# Tuning a minibinder against ribosomal protein uL22

The target is large ribosomal subunit protein uL22: MSKALLRFVRLSPTKARLIARQIQGMNAELAIASLEFTPNKAARVLSKVVASAVANGSLDAKSALIVSCRVDAGPVLRRSIPRAKGRATAIRKPTSHVFVEVAEGKEMKSSKSHKKNQAEGK

The starting binder is: NGEEYAYLMYIYRRLLYIKRELRRAYYKAKGEGKEKAAFRAEVMYHPTKIMIVLTESDMEEVANQ

Computed backbone of the complex, before any changes:
């Protein structure tokens, strides 16, 4: 089992959580590729975090599963937008903390499927 | 913003169609033993699901403005 953490990412926690729910339980290779094809900033960040979790455990993405993908709200960053007459307006930029945990699927899958002639279920 | 809602609804309907087509392609490829093609369809299917969920969220936000 391996994990990766990316903190203080400028992402909306609400949108990132929607994506995190969709990739929960997915094969890591599939999730990384799928997230890269998703035209959304949070999806691209999540793809990188999943890839990092796989790499941190030296896992093969083809056999790794996403056990947990969780997004926590981080601090809200405040920025000033220049306005007329030298005034500035504060804006808020949400941040998120992204946690991904992957498990080695090698022991969970029956790659010895040449034993498939044991009990043929439906 | 009623124009934005209508546009999001248009996108949503197209995403639902694409999702159905990708599911059909996946099923066909898998049934023919075409593992690489099935993987490609599956890779495209999940982004479509994600975008559907995100579009639904945006539609709710716009409807509540």
């Amino acid at each position: 089992m391996s994990k990766a953490l990316l903190r203080f990412v400028r992402l909306s926690p609400t949108k990132a959580r929607l994506i995190a729910r969709q990739i929960q339980g997915m094969n890591a290779e599939l999730a990384i590729a799928s997230l890269e094809f998703t035209p959304n900033k949070a999806a691209r960040v999540l793809s990188k975090v999943v890839a990092s979790a796989v790499a941190n455990g030296s896992l093969d993405a083809k056999s790794a599963l996403i056990v947990s993908c969780r997004v926590d709200a981080g601090p809200v960053l405040r920025r000033s937008i220049p306005r007329a007459k030298g005034r500035a307006t504060a804006i808020r930029k949400p941040t998120s903390h992204v946690f991904v945990e992957v498990a080695e699927g090698k022991e969970m899958k029956s790659s010895k499927s040449h034993k498939k002639n044991q009990a043929e279920g439906k | 913003n009623g124009e934005e809602y209508a546009y999001l609804m248009y996108i949503y309907r197209r995403l639902l169609y694409i999702k159905r087509e990708l599911r059909r392609a996946y099923y066909k490829a898998k049934g023919e033993g075409k593992e690489k093609a099935a993987f490609r369809a599956e890779v495209m299917y999940h982004p479509t699901k994600i975008m559907i969920v995100l579009t639904e969220s945006d539609m709710e936000e716009v409807a509540n403005q």

No affinities have been measured here, so every structure and outcome is a prediction.

## The binder's second helix

Can you work out how I50L with V53I affects the binder's recognition of the target? Predicted recognition suffers. L50 still meets target I19, Q22 and T38, and I53 still meets target L18 and Q22. Binder K49 gains a hydrogen bond to target Q22, but binder L54 loses target L18, so the shape of these hydrophobic side chains may matter.

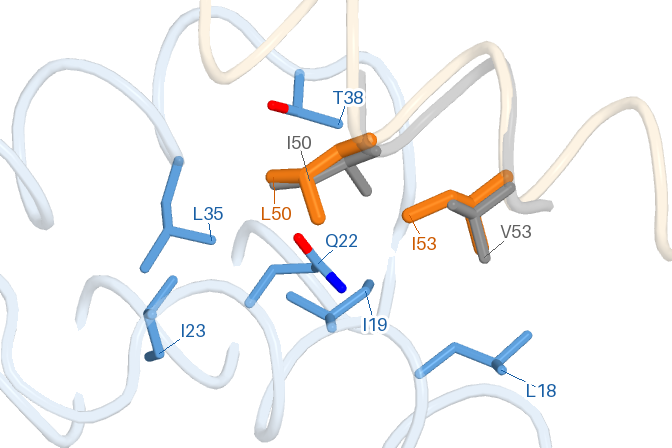
I50L and V53I near target L18, I19, Q22 and T38, with old side chains gray, new ones orange and target residues blue. In every panel, a dashed line is a polar contact in that particular model; a bond that most other predictions lack is treated as absent in the text.

What would you expect V43W, M44V and L54K to do to binding strength? They probably weaken it greatly, and no reliable complex emerges. In the parent, V43 rests against target L30, A33 and F37, M44 against target F37, and L54 against target L18, I19 and N40. A bulky tryptophan or a charged lysine could disrupt these largely nonpolar contacts.

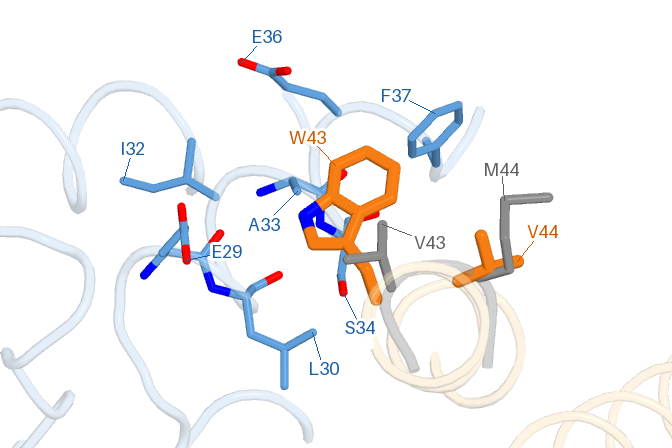
V43W and M44V overlaid on the parent's pose, near target L30, A33, S34 and F37.

Is the F39M variant a stronger binder? No, it is predicted to bind about as well. The phenylalanine lies against target E29 and L30, while methionine finds no lasting contact. The binder shifts and its V43 loses target A33, yet these losses carry no evident cost.

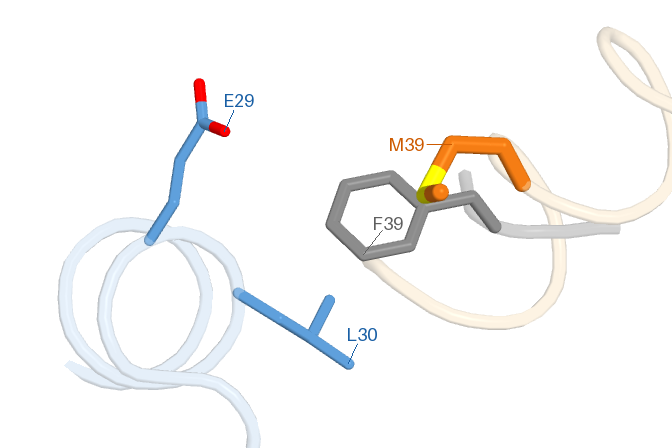
F39M beside target E29 and L30.

How would you characterise the impact of E42K, V43A and M44Y on the bound state? The modelled complex is destabilised. K42 keeps target L30, but A43 only grazes target L30, S34 and F37, without valine's backbone hydrogen bond to S34. Y44 gives up target F37. Thinner packing is a plausible cause.

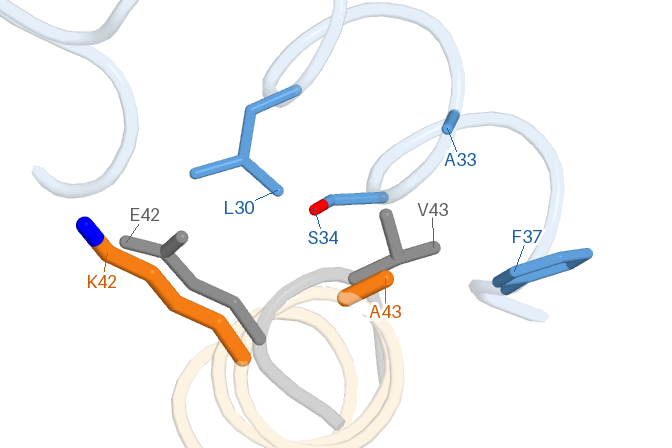
V43A and E42K near target L30, A33, S34 and F37.

## The first helix and the patch around target L30 and F37

Is the variant with Y10R and M44K worth pursuing? Yes, it is predicted to bind better, and it becomes the parent. Position 10, in the first helix, has no consistent target contact before or after, and K44 loses methionine's contact with target F37. The contacts do not explain the gain.

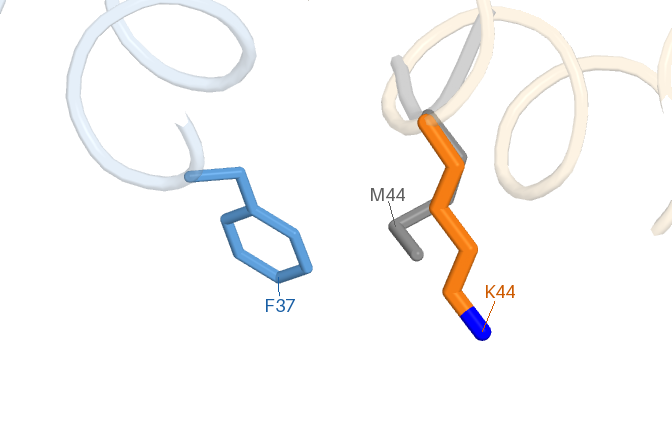
M44K beside target F37.

How do R23F and V43A affect recognition? It suffers in the prediction. Neither arginine nor phenylalanine at 23 holds a target contact here. A43 loses valine's packing on target L30, A33 and F37 and its hydrogen bond to target S34, and the binder moves. That points to position 43, without isolating it.

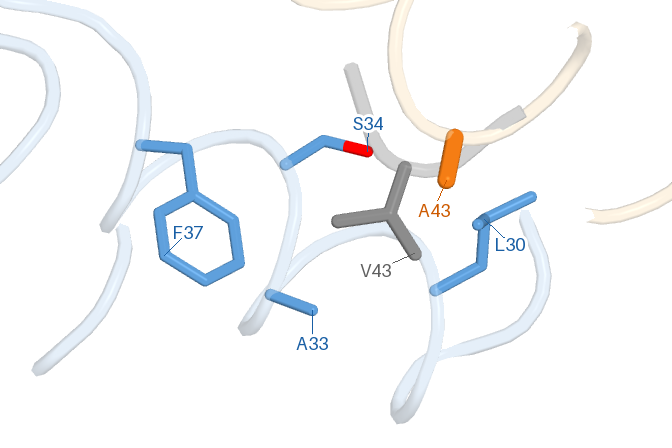
V43A near target L30, A33, S34 and F37.

What should V43A, I50V and E61L do to binding strength? They probably weaken it sharply, leaving no dependable docking. The parent's E61 only brushes target K15, but V43 and I50 are well engaged, the latter with target I19, Q22 and T38. Shrinking both may remove too much nonpolar surface.

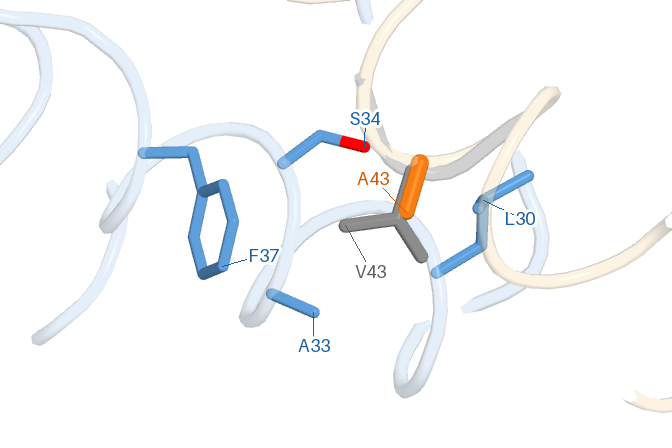
V43A overlaid on the parent's pose, near target L30, A33, S34 and F37.

Does V43S make a stronger binder? No, a weaker one is predicted. Serine makes only glancing contact with target L30, S34 and F37, and the backbone hydrogen bond is gone. This single mutation suggests that a small polar side chain cannot replace valine's hydrophobic packing.

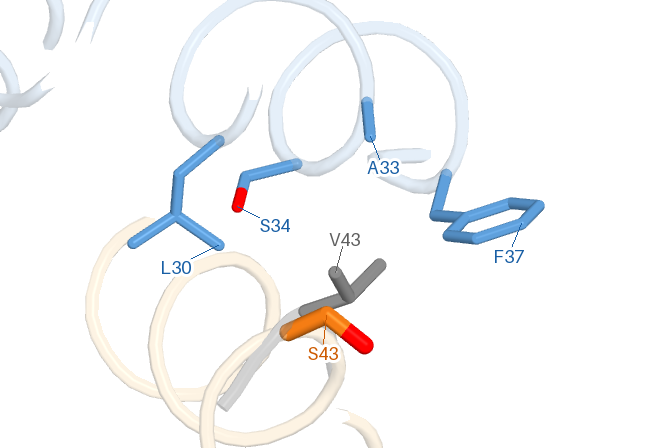
V43S near target L30, A33, S34 and F37.

What do R23F, K30M and E42L do to the bound state? The computed complex is stabilised, and all three join the parent. F23 now reaches target A119, while binder position 30 stays clear of the target. L42 meets target L30 as glutamate did, and binder V53 picks up contact with target Q22. Added nonpolar contact may help, but no single mutation can take the credit.

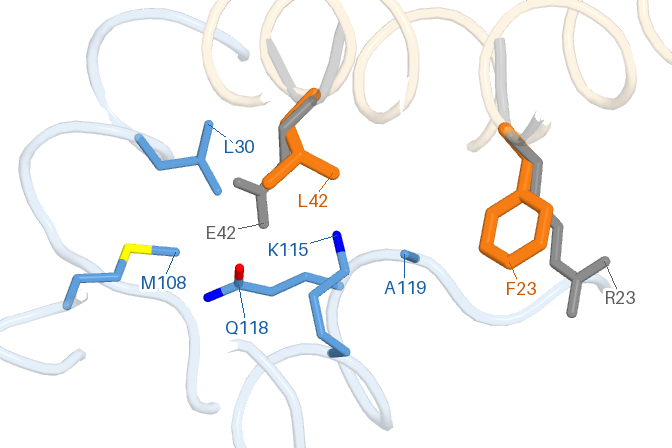
E42L and R23F near target L30, K115, Q118 and A119, with the old binder overlaid on the new pose.

## The target's tail and the patch around its L18 and I19

Is the variant with K19M and Y26F worth pursuing? No, predicted binding is far worse, with no trustworthy pose. In the parent, K19 just brushes target G121 and K122, and Y26 target K115 and A119. The mutations remove a charge and a hydroxyl, but such faint contacts do not account for so large a loss.

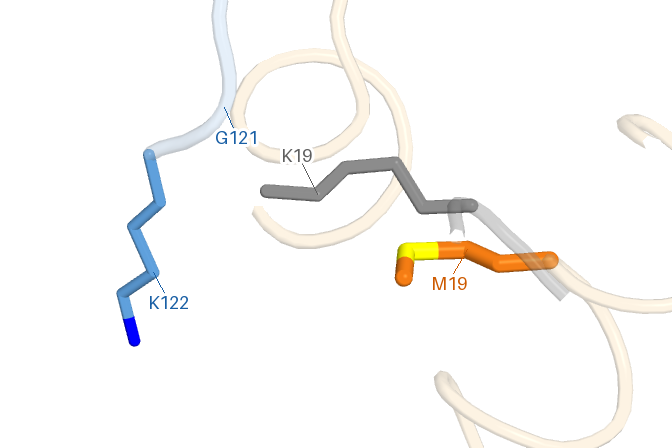
K19M overlaid on the parent's pose, near target G121 and K122.

Can you anticipate the effect of M30D and L54Q on recognition? Predicted recognition suffers badly, and the binder finds no convincing placement. The parent's M30 has no stable target contact, whereas L54 lies against target L18, I19 and N40. Glutamine, like lysine earlier, may be too polar there, though neither is tested alone.

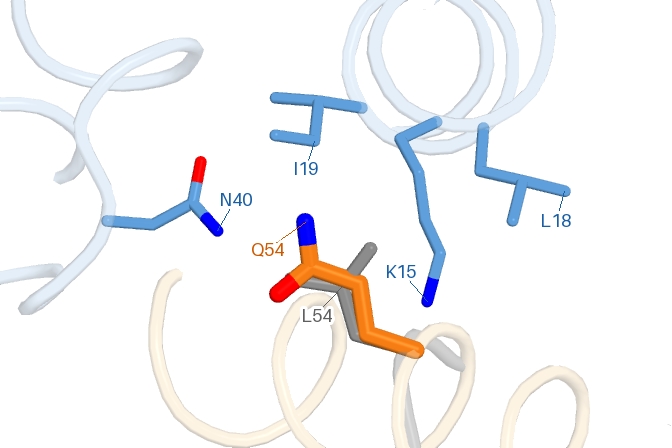
L54Q overlaid on the parent's pose, near target K15, L18, I19 and N40.

What would you expect of binding strength with K19E, L42P and I50V? It probably falls steeply, as no reliable complex forms. K19E reverses a charge near target K122, and I50V trims the side chain against target I19, Q22 and T38. L42P puts proline, which can distort a helix, at a contact with target L30. Any of them could contribute.

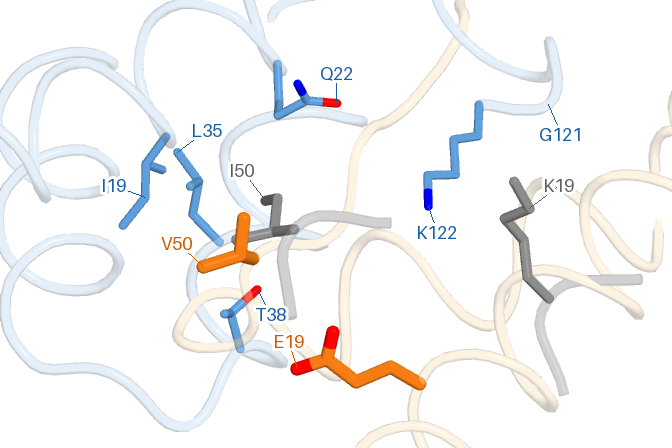
I50V and K19E overlaid on the parent's pose, near target I19, Q22, T38 and K122.

Is the variant with L42V, I50L and S57T a stronger binder? No, it is predicted to be much weaker, with no credible docking. The parent's S57 scarcely reaches target K15 and L18, while L42 and I50 make the contacts just described. Valine and threonine both branch near the backbone, which helices disfavour, and leucine may fit position 50 poorly. Their effects cannot be separated.

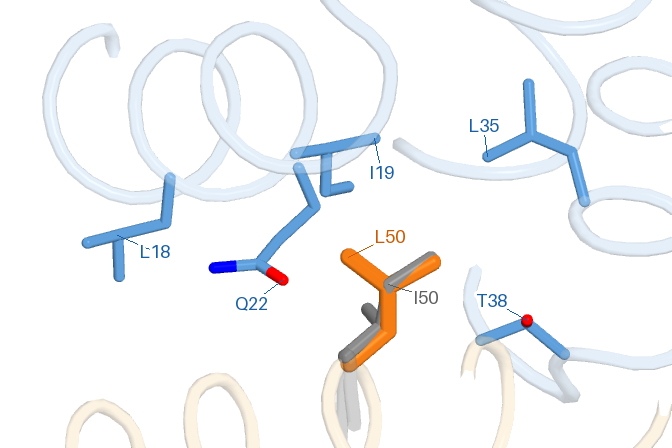
I50L near target L18, I19, Q22 and T38.

## The middle of the second helix and the binder's loop

How would you describe the impact of P47A on the bound state? The modelled complex is stabilised, and this variant becomes the parent. Proline touches target S34, F37 and T38, and alanine keeps the last two. Binder F39 gains target A33, and binder V43 recovers its backbone hydrogen bond to target S34. Alanine supplies the backbone NH that proline lacks, which may let the helix settle more closely.

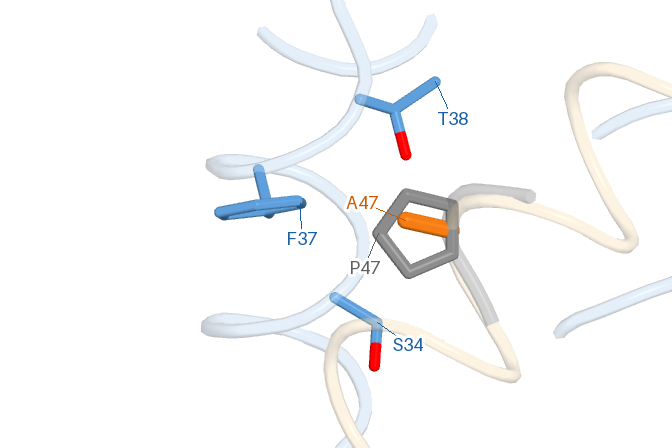
P47A near target S34, F37 and T38.

Is G33Y worth pursuing? Not for binding, which is predicted to stay about the same. Neither glycine nor tyrosine at this loop position holds a target contact, so the added ring seems to have nothing to grip.

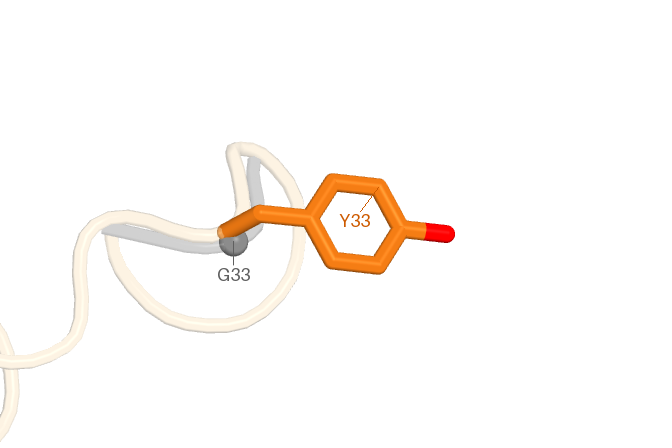
G33Y with the old binder overlaid on the new pose, and no target residue near enough to draw.

How do G31Y and K49L affect recognition? Predicted recognition looks essentially the same. Position 31, in the first helix, stays off the target, and leucine at 49 skims target Q22 just as lysine does. Both sites appear peripheral.

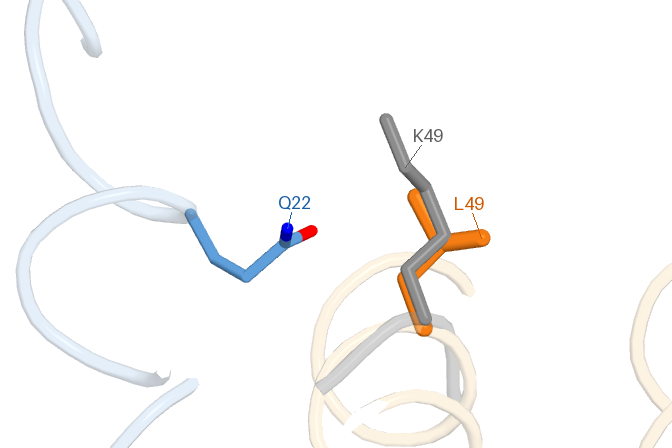
K49L beside target Q22.

What, if anything, should L42N do to binding strength? Probably nothing much. Asparagine keeps leucine's contact with target L30, as glutamate and lysine do in earlier variants. Position 42 therefore seems not to need a hydrophobic side chain.

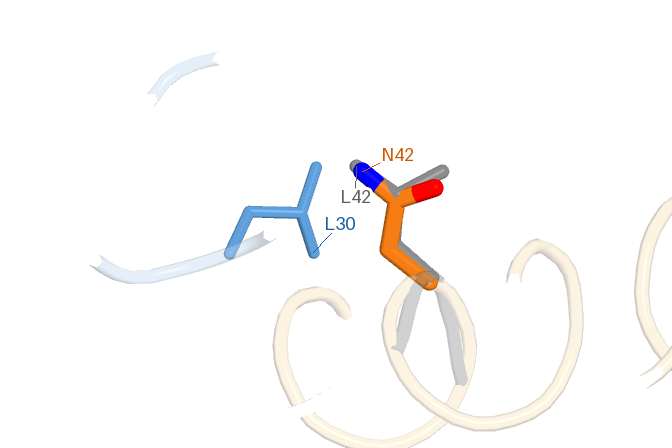
L42N beside target L30, with the old binder overlaid on the new pose.

Is the variant with M30K, V43A and H46Y a stronger binder? No, predicted binding is about equal, so the parent stays. K30 loses a faint contact with target H114, and Y46 covers target M26 and L30 as histidine does. A43 keeps target A33 and the backbone hydrogen bond to target S34, and adds target F37. Alanine can apparently serve here, perhaps because of A47 or Y46.

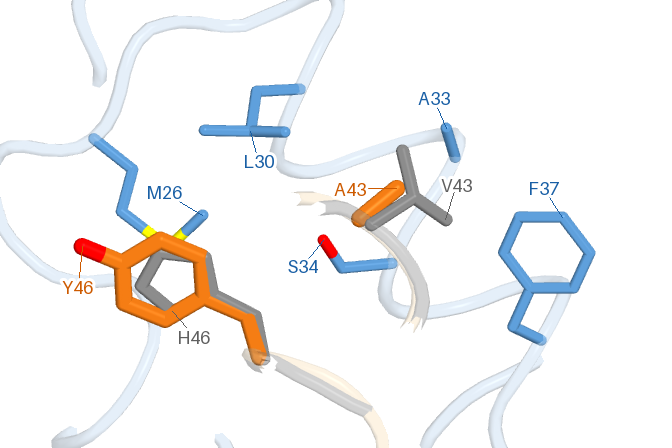
V43A and H46Y near target M26, L30, A33, S34 and F37.

## The whole interface

The best design carries Y10R, R23F, K30M, E42L, M44K and P47A, and is predicted to bind far better than the start, with a confidently modelled interface: NGEEYAYLMRIYRRLLYIKRELFRAYYKAMGEGKEKAAFRALVKYHATKIMIVLTESDMEEVANQ

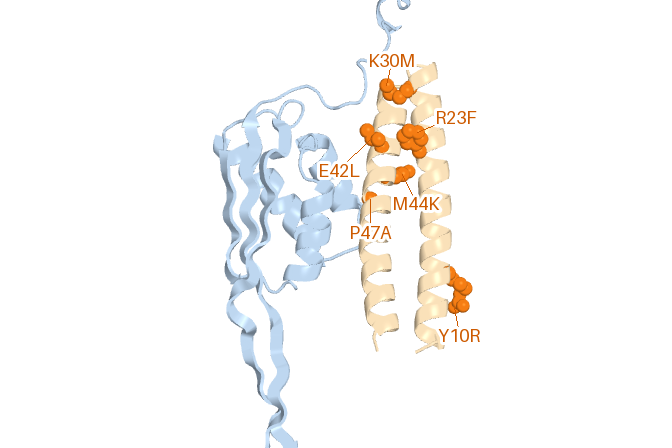
The final complex, with the target pale blue, the binder pale orange and side chains that differ from the start as orange spheres.

The predictions favour a binder whose second helix lays mostly nonpolar side chains across two target patches. At one, binder F39, L42, V43, K44, H46 and A47 cover target M26, E29, L30, A33, F37 and T38, with a backbone hydrogen bond from V43 to target S34. Valine is the safest choice at 43, and alanine beats proline at 47. Positions 39 and 42 are more forgiving.

At the other, binder I50, M51, V53 and L54 cover target L18, I19, Q22 and T38 to N40, while binder D58 forms a salt bridge with target K15. The predictions favour keeping isoleucine at 50 and leucine at 54, since every variant replacing either fares worse, though always alongside other mutations. The same caveat applies to keeping binder K19 and Y26 near the target's tail. Serine at 43, polar side chains at 54 and proline within the contact helix look best avoided.